# Substitutions in a minibinder against a phage head morphogenesis protein

The target is a phage head morphogenesis domain-containing protein from Clostridia.

Target sequence: MNDKTFSAYVTTLDELNVLTSTSYYTASGKDMTSKVNQIADDLLSLLIKAYQQGIVATADMLAYDLTVDTDSMYDAIFMVIDGKTFEDRVADHVTAGDLAGLQTLAESEYHRVFNAAEEDGAYVFQSERGLGVSKKWVTVRDEKVRDTHKYLEGMSVALDEEFYTFDGDHAARPGGFTKAENNVNCRCVLQFETDTSQD

Starting minibinder sequence: MRPRSSRFTVEEAYKRFAELSFLAIQMAFLSGKMSFESVRRDGALRAFLESLKSDTEQFAPEKGKELEAFLERERRK

Co-folded model of the target and the binder:
């Protein structure tokens, strides 16, 4: 991924903010349980799209058609982070009347699921082609990037390895850190490189 | 760690996404937050509208027809 691809991703985040607020306000006439459930279902539909877009992005990057099973998609979407799933966090924000927090959640979860999909697609490619694939951490390279993520810029590891922050957190991919605060507002992505010497 | 929801296929999720997108566009126009004047002036907003329109046509074609009719009425002012 380069600056052009990230610019398109940022446009997608603007769409996500509009859709999240639409979901929030159209549910406002329901009781709280129904409201939480409807908004969670709306956000689930957005995250399923995020996963499919991540698969498409990886397929384009590797010039290879990819199909990834739905179990992998749901594992990515329902990953427990800091003790909670995205649905638990939707309930927290909705019951608090916190639209801004809900929008931030939708953005960070879209980003996390997109990157999880990219990595899952790279695994499928590696398995089907028998080629080694490495993943490289790519930042936006602007002054807003966290120092711990600037340290990761350009680091390349095998698909089965993790990235480690200077402060001791770890992730297989952007958006996959163990603490939600380390993932919020992250705009980093993965780039994949194949090891043609292993064919 | 069972998938929480077998309640959505990918196709059903895209349909739900498209229906939400259509509603978002309607609300933006009816509330005055969006108009063809603002869409003409803002290329990012135009790209956003075109993206949502495309998704609606692909995954909820009956809503896609409704969206086209709605946008045609809004185009005239």

Every structure and every effect on binding described here is computed, and none has been measured.

## F8R

What happens when F8, in a loop near the binder's N terminus, becomes arginine? Predicted binding is essentially unchanged, and the starting design remains the parent sequence, on which the next step builds.

The phenylalanine lies against target D41 and L44, with a backbone hydrogen bond to target Y74. Arginine keeps that bond, trades L44 for target I48, and adds a salt bridge to D41 and a hydrogen bond to target S45. Nearby, binder R7 gains contact with Y74 while binder R16 loses D41. The gains and losses appear to cancel.

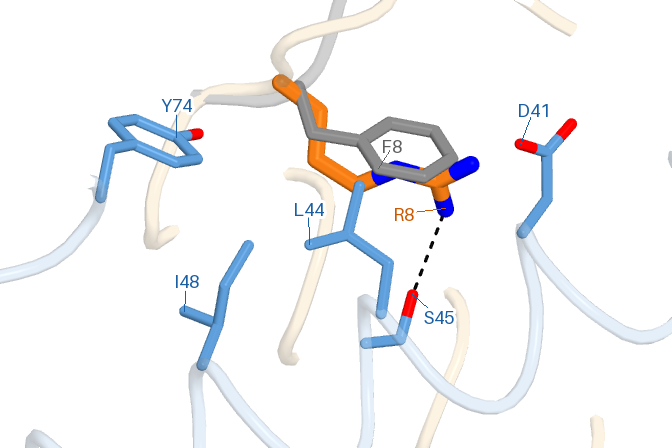
F8R, with the old side chain in gray, the new one in orange, and target D41, L44, S45, I48 and Y74 in blue. In every panel, a dashed line is a polar contact in that particular model; a bond that most other predictions lack is treated as absent in the text.

## V10S

How does the binder's first helix respond to serine in place of V10? The variant ranks far worse than the parent sequence.

Valine rests against target Q52 and M73. With serine, the binder cannot be placed reliably on the target, so there are no new contacts to read. A small polar side chain is probably a poor replacement for valine's nonpolar surface.

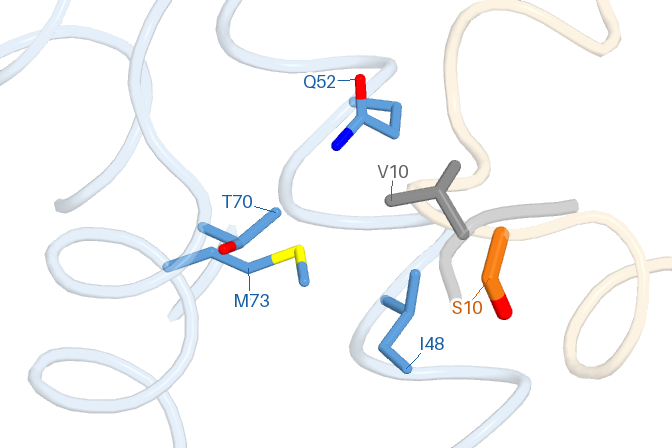
V10S laid onto the parent's pose, with target I48, Q52, T70 and M73.

## D55K

What does reversing a charge in the binder's third helix do? With D55K, predicted affinity decreases sharply.

The aspartate forms a salt bridge with target K49, whereas the lysine variant has no dependable modelled position. The likely explanation is that the substitution both removes an attraction and sets a positive charge opposite another.

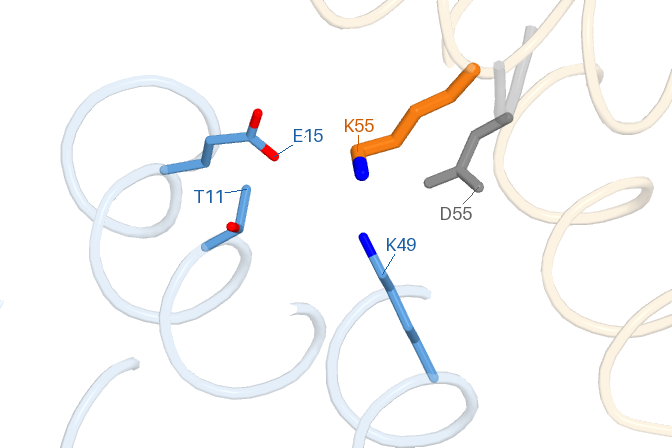
D55K with target T11, E15 and K49.

## F8E

How does glutamate fare at binder position 8? F8E is expected to be a weaker binder, and it is set aside.

The contacts with target D41, L44 and Y74 disappear, and glutamate finds no lasting partner. Its carboxylate may be repelled by D41, with which arginine can pair, and it offers less nonpolar surface than the ring.

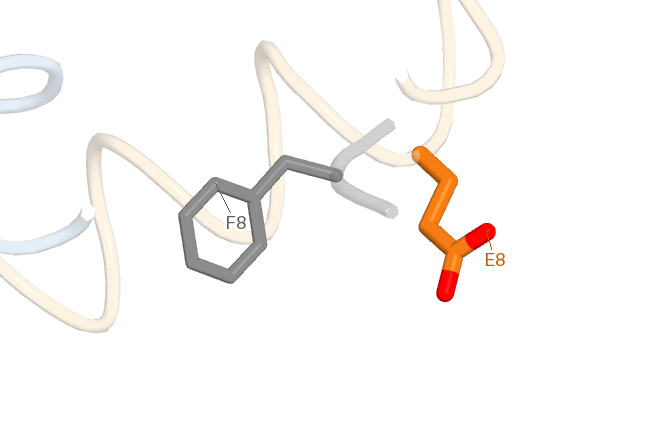
F8E, with the parent binder laid onto the variant's pose.

## L20Y

What follows when L20, in the binder's first helix, becomes tyrosine? Predicted binding is greatly reduced.

Leucine nestles among target L19, T22, S23 and D42. No trustworthy arrangement of the complex emerges with tyrosine. One reasonable inference is that the space fits leucine closely and cannot take a longer, rigid ring tipped with a hydroxyl.

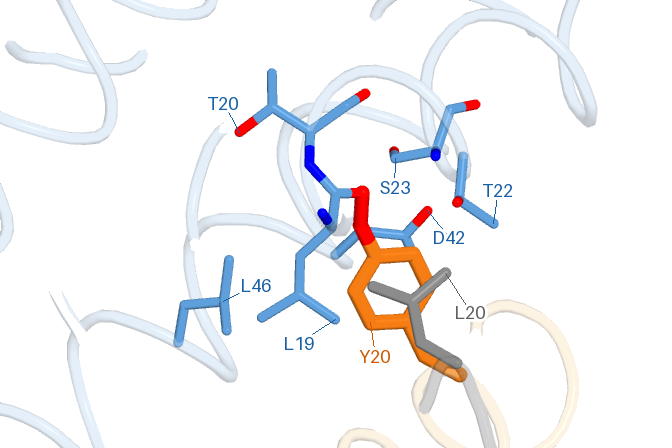
L20Y with target L19, T20, T22, S23, D42 and L46.

## V10A

Where does alanine at binder position 10 leave the design? V10A ranks worse, though the drop is smaller than with serine.

Valine's contacts with target Q52 and M73 give way to a glancing touch on target Y74. Since alanine is nonpolar and still falls short, the position seems to need bulk, and serine's polarity may carry a further cost.

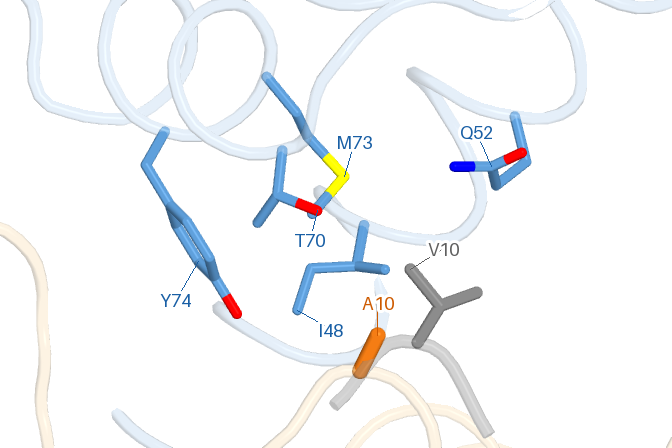
V10A with target I48, Q52, T70, M73 and Y74.

## F8H

What if binder F8 is exchanged for another aromatic residue, histidine? Predicted affinity decreases, so phenylalanine stays.

Histidine holds none of the contacts with target D41, L44 and Y74 consistently. Its ring is smaller, more polar and usually uncharged, so it may supply neither phenylalanine's hydrophobic surface nor arginine's reach and charge.

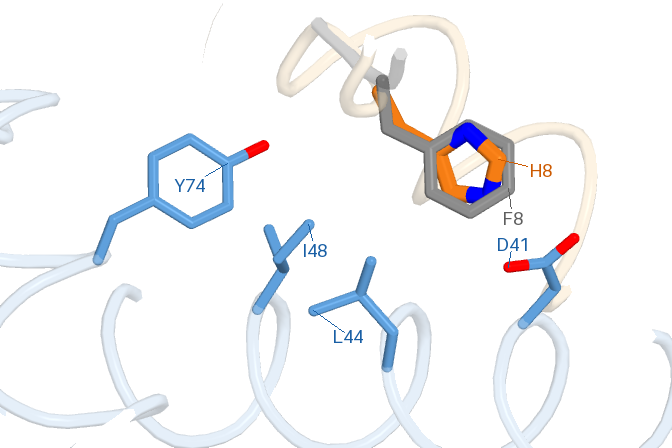
F8H with target D41, L44, I48 and Y74.

## A13T

What is the effect of threonine at A13, in the binder's first helix? A13T is expected to be a much weaker binder.

Alanine sits against target S45 and I48. Threonine keeps both and also reaches target L44, but other contacts along the helix vanish: binder V10 loses target M73, binder R16 loses target S45, and binder F17 loses target L19. The branched side chain may act as a wedge where a methyl group lets the helices lie close.

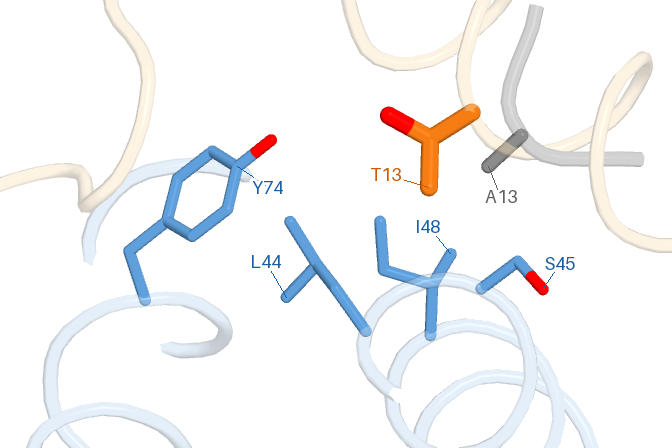
A13T with target L44, S45, I48 and Y74.

## R16K

How does lysine compare with R16, one turn further along the same binder helix? R16K ranks about the same and is not carried forward.

Both side chains lie along target D41, D42 and S45 and form a salt bridge with D42. Binder R7 also picks up target L44, with no evident benefit. A long, positive side chain of either kind appears to serve this acidic patch.

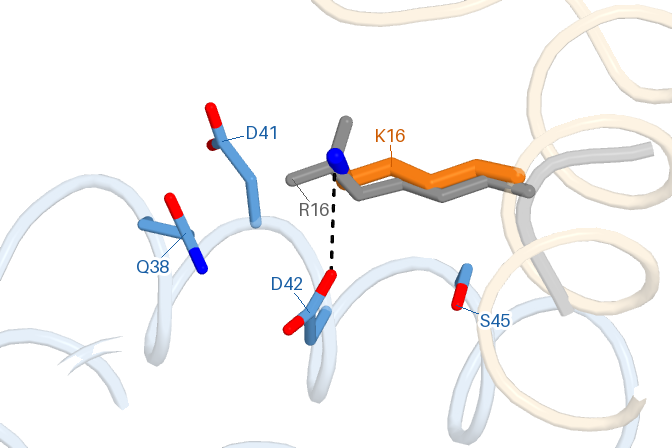
R16K with target Q38, D41, D42 and S45.

## L52F

What comes of replacing L52, in the binder's third helix, with phenylalanine? Predicted binding is improved, and the L52F variant becomes the parent sequence.

Leucine makes no persistent contact with the target, whereas the ring reaches target E15, V18 and L19. It probably fills unused space over a partly hydrophobic surface. Binder D55 now lies near the like charge of target E15, but the added packing seems to outweigh any repulsion.

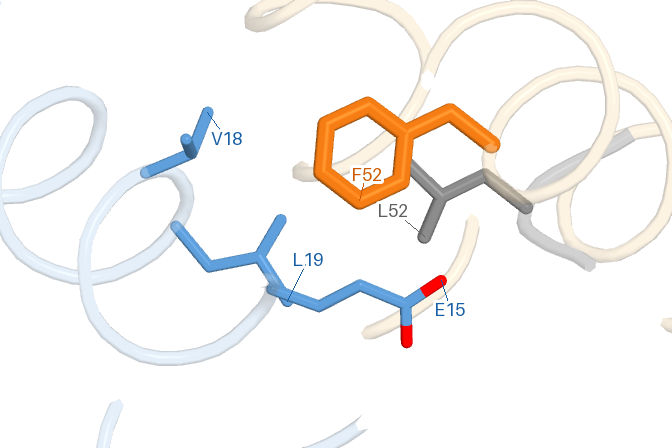
L52F with target E15, V18 and L19.

## F48L

And what of the opposite exchange a turn earlier, at binder F48? With F48L, predicted affinity increases, and the substitution joins L52F in the parent sequence.

Going into this step, the phenylalanine contacts target D14. Leucine retains D14 and adds target E15. A smaller, more flexible side chain may settle more easily beside the binder's new F52, although F48L is not tested without it.

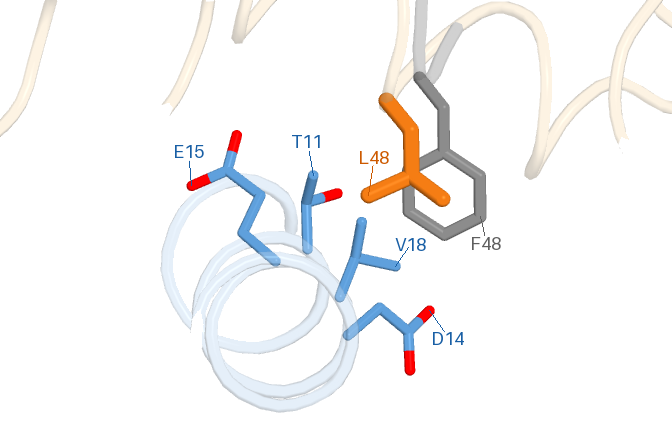
F48L with target T11, D14, E15 and V18.

## F8D

How does this parent sequence respond to aspartate at loop position 8? F8D ranks far worse.

Here the phenylalanine touches target D41, L44 and I48 and has its backbone hydrogen bond to target Y74. Aspartate sustains none of these. As with glutamate, lost packing and a negative charge near D41 are plausible causes, though the two acids are tested on different parents.

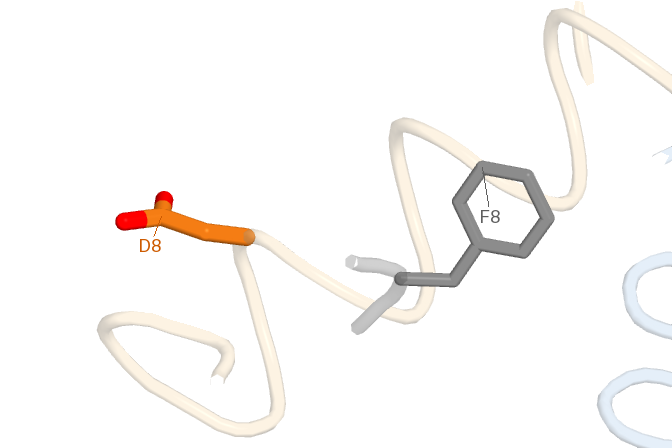
F8D, with the parent binder superimposed on the variant's pose.

## Y14H

What does histidine do in place of Y14, in the binder's first helix? Predicted binding is reduced, and tyrosine is retained.

Tyrosine lies across target K49 and Q52, while histidine only grazes Q52. Binder F8 also loses its contact with target I48. The larger ring is probably better able to cover the methylene groups of the long lysine and glutamine side chains.

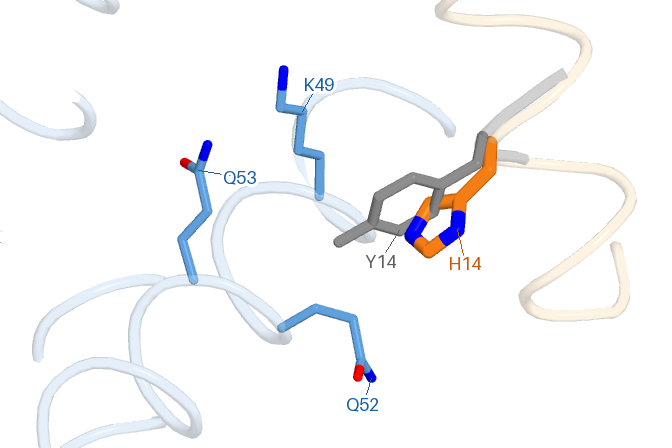
Y14H with target K49, Q52 and Q53.

## L23Q

What happens when L23, later in that binder helix, becomes polar glutamine? Predicted affinity stays about level, and the parent sequence keeps leucine.

Either residue merely brushes target T22 and T26. A new contact between binder M27 and target Y25 brings no clear gain. Position 23 seems to lie at the rim of the interface, where polarity matters little.

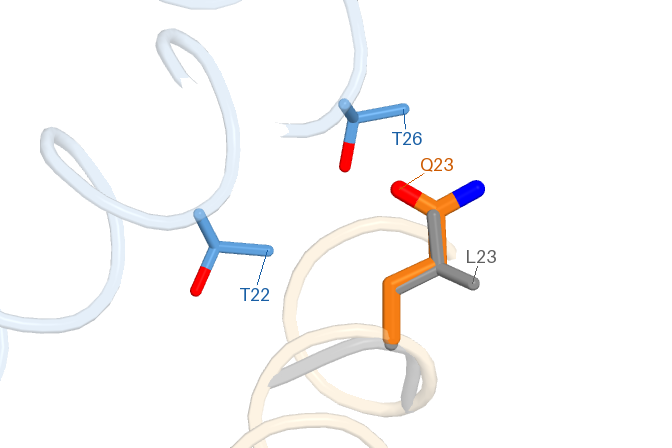
L23Q with target T22 and T26.

## F17V

How does the design fare with valine for F17, in the binder's first helix? F17V is expected to be a stronger binder, and it becomes the parent sequence.

Phenylalanine contacts target L19, L46 and K49. Valine keeps L46, gives up the others and gains target S45, while binder R7 comes to rest on target Y74. These contacts alone do not explain the improvement. Perhaps a smaller residue eases crowding now that binder F52 also reaches target L19.

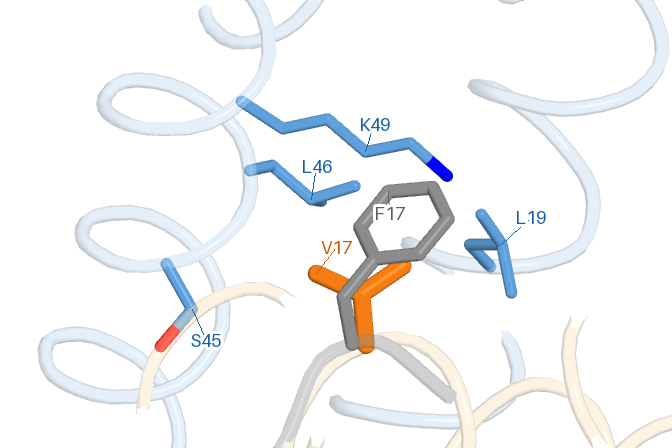
F17V with target L19, S45, L46 and K49.

## R7K

What does lysine bring to the binder's loop in place of R7? R7K ranks level with the parent sequence, which keeps arginine.

Arginine leans on target Y74, whereas lysine lies against target D41 and forms a salt bridge with it. One interaction apparently replaces another of similar worth.

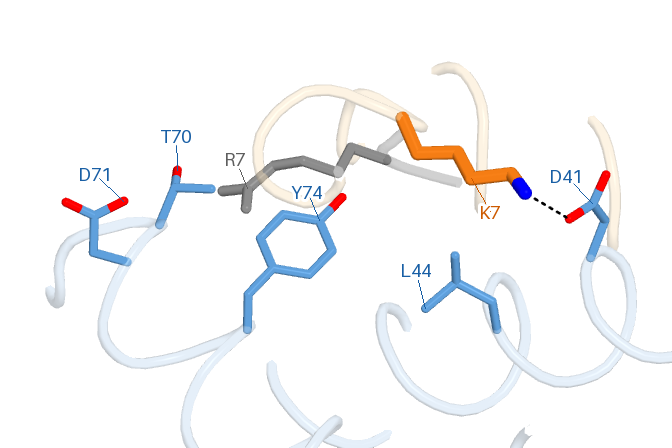
R7K with target D41, L44, T70, D71 and Y74.

## F59Y

What results from adding a hydroxyl to F59, in the binder's third helix? F59Y leaves predicted binding about unchanged and is not adopted.

Phenylalanine sits against target F6, while tyrosine instead forms a hydrogen bond to the backbone of target S7. That bond may only repay the lost packing and the cost of taking the hydroxyl out of water.

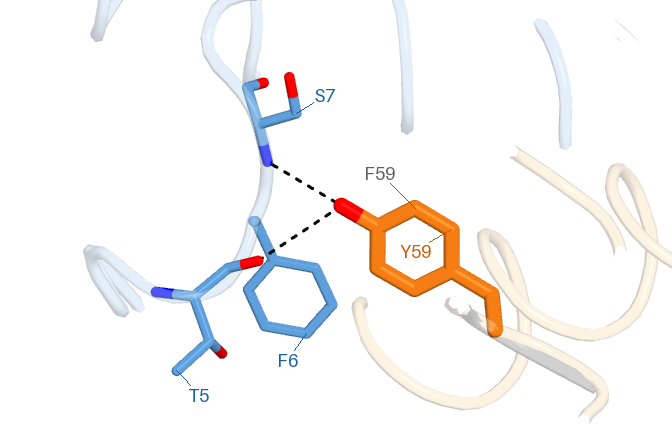
F59Y with target T5, F6 and S7.

## The resulting design and what the target asks of it

The best design of the series carries F17V, F48L and L52F. It ranks far better than the start, and its interface is predicted with confidence.

Final sequence: MRPRSSRFTVEEAYKRVAELSFLAIQMAFLSGKMSFESVRRDGALRALLESFKSDTEQFAPEKGKELEAFLERERRK

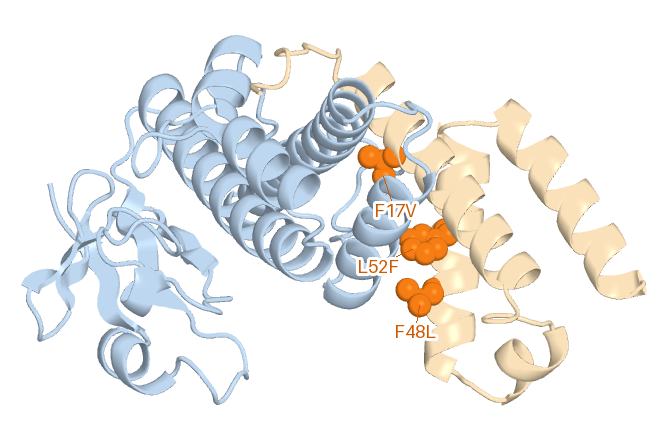
The whole final complex, with the target in pale blue, the binder in pale orange, and the side chains that differ from the start as orange spheres.

So what does this target want from a binder? Along the binder's first helix, the predictions favor closely matched sizes: valine at 10 against target Q52, alanine at 13 against target S45 and I48, tyrosine at 14 across target K49 and Q52, compact valine at 17 by target L46, and leucine at 20 among target L19, T22, S23 and D42. Either arginine or lysine at 16 can pair with target D42.

In the binder's third helix, they favor leucine at 48 beside target D14 and E15, phenylalanine at 52 over target V18 and L19, and aspartate at 55 opposite target K49. Loop position 8 does best with phenylalanine or arginine near target D41, while binder positions 7, 23 and 59 tolerate the substitutions tried.

The predictions argue against an acid or histidine at binder position 8, smaller side chains at 10 and 14, added bulk at 13 and 20, and a positive charge at 55.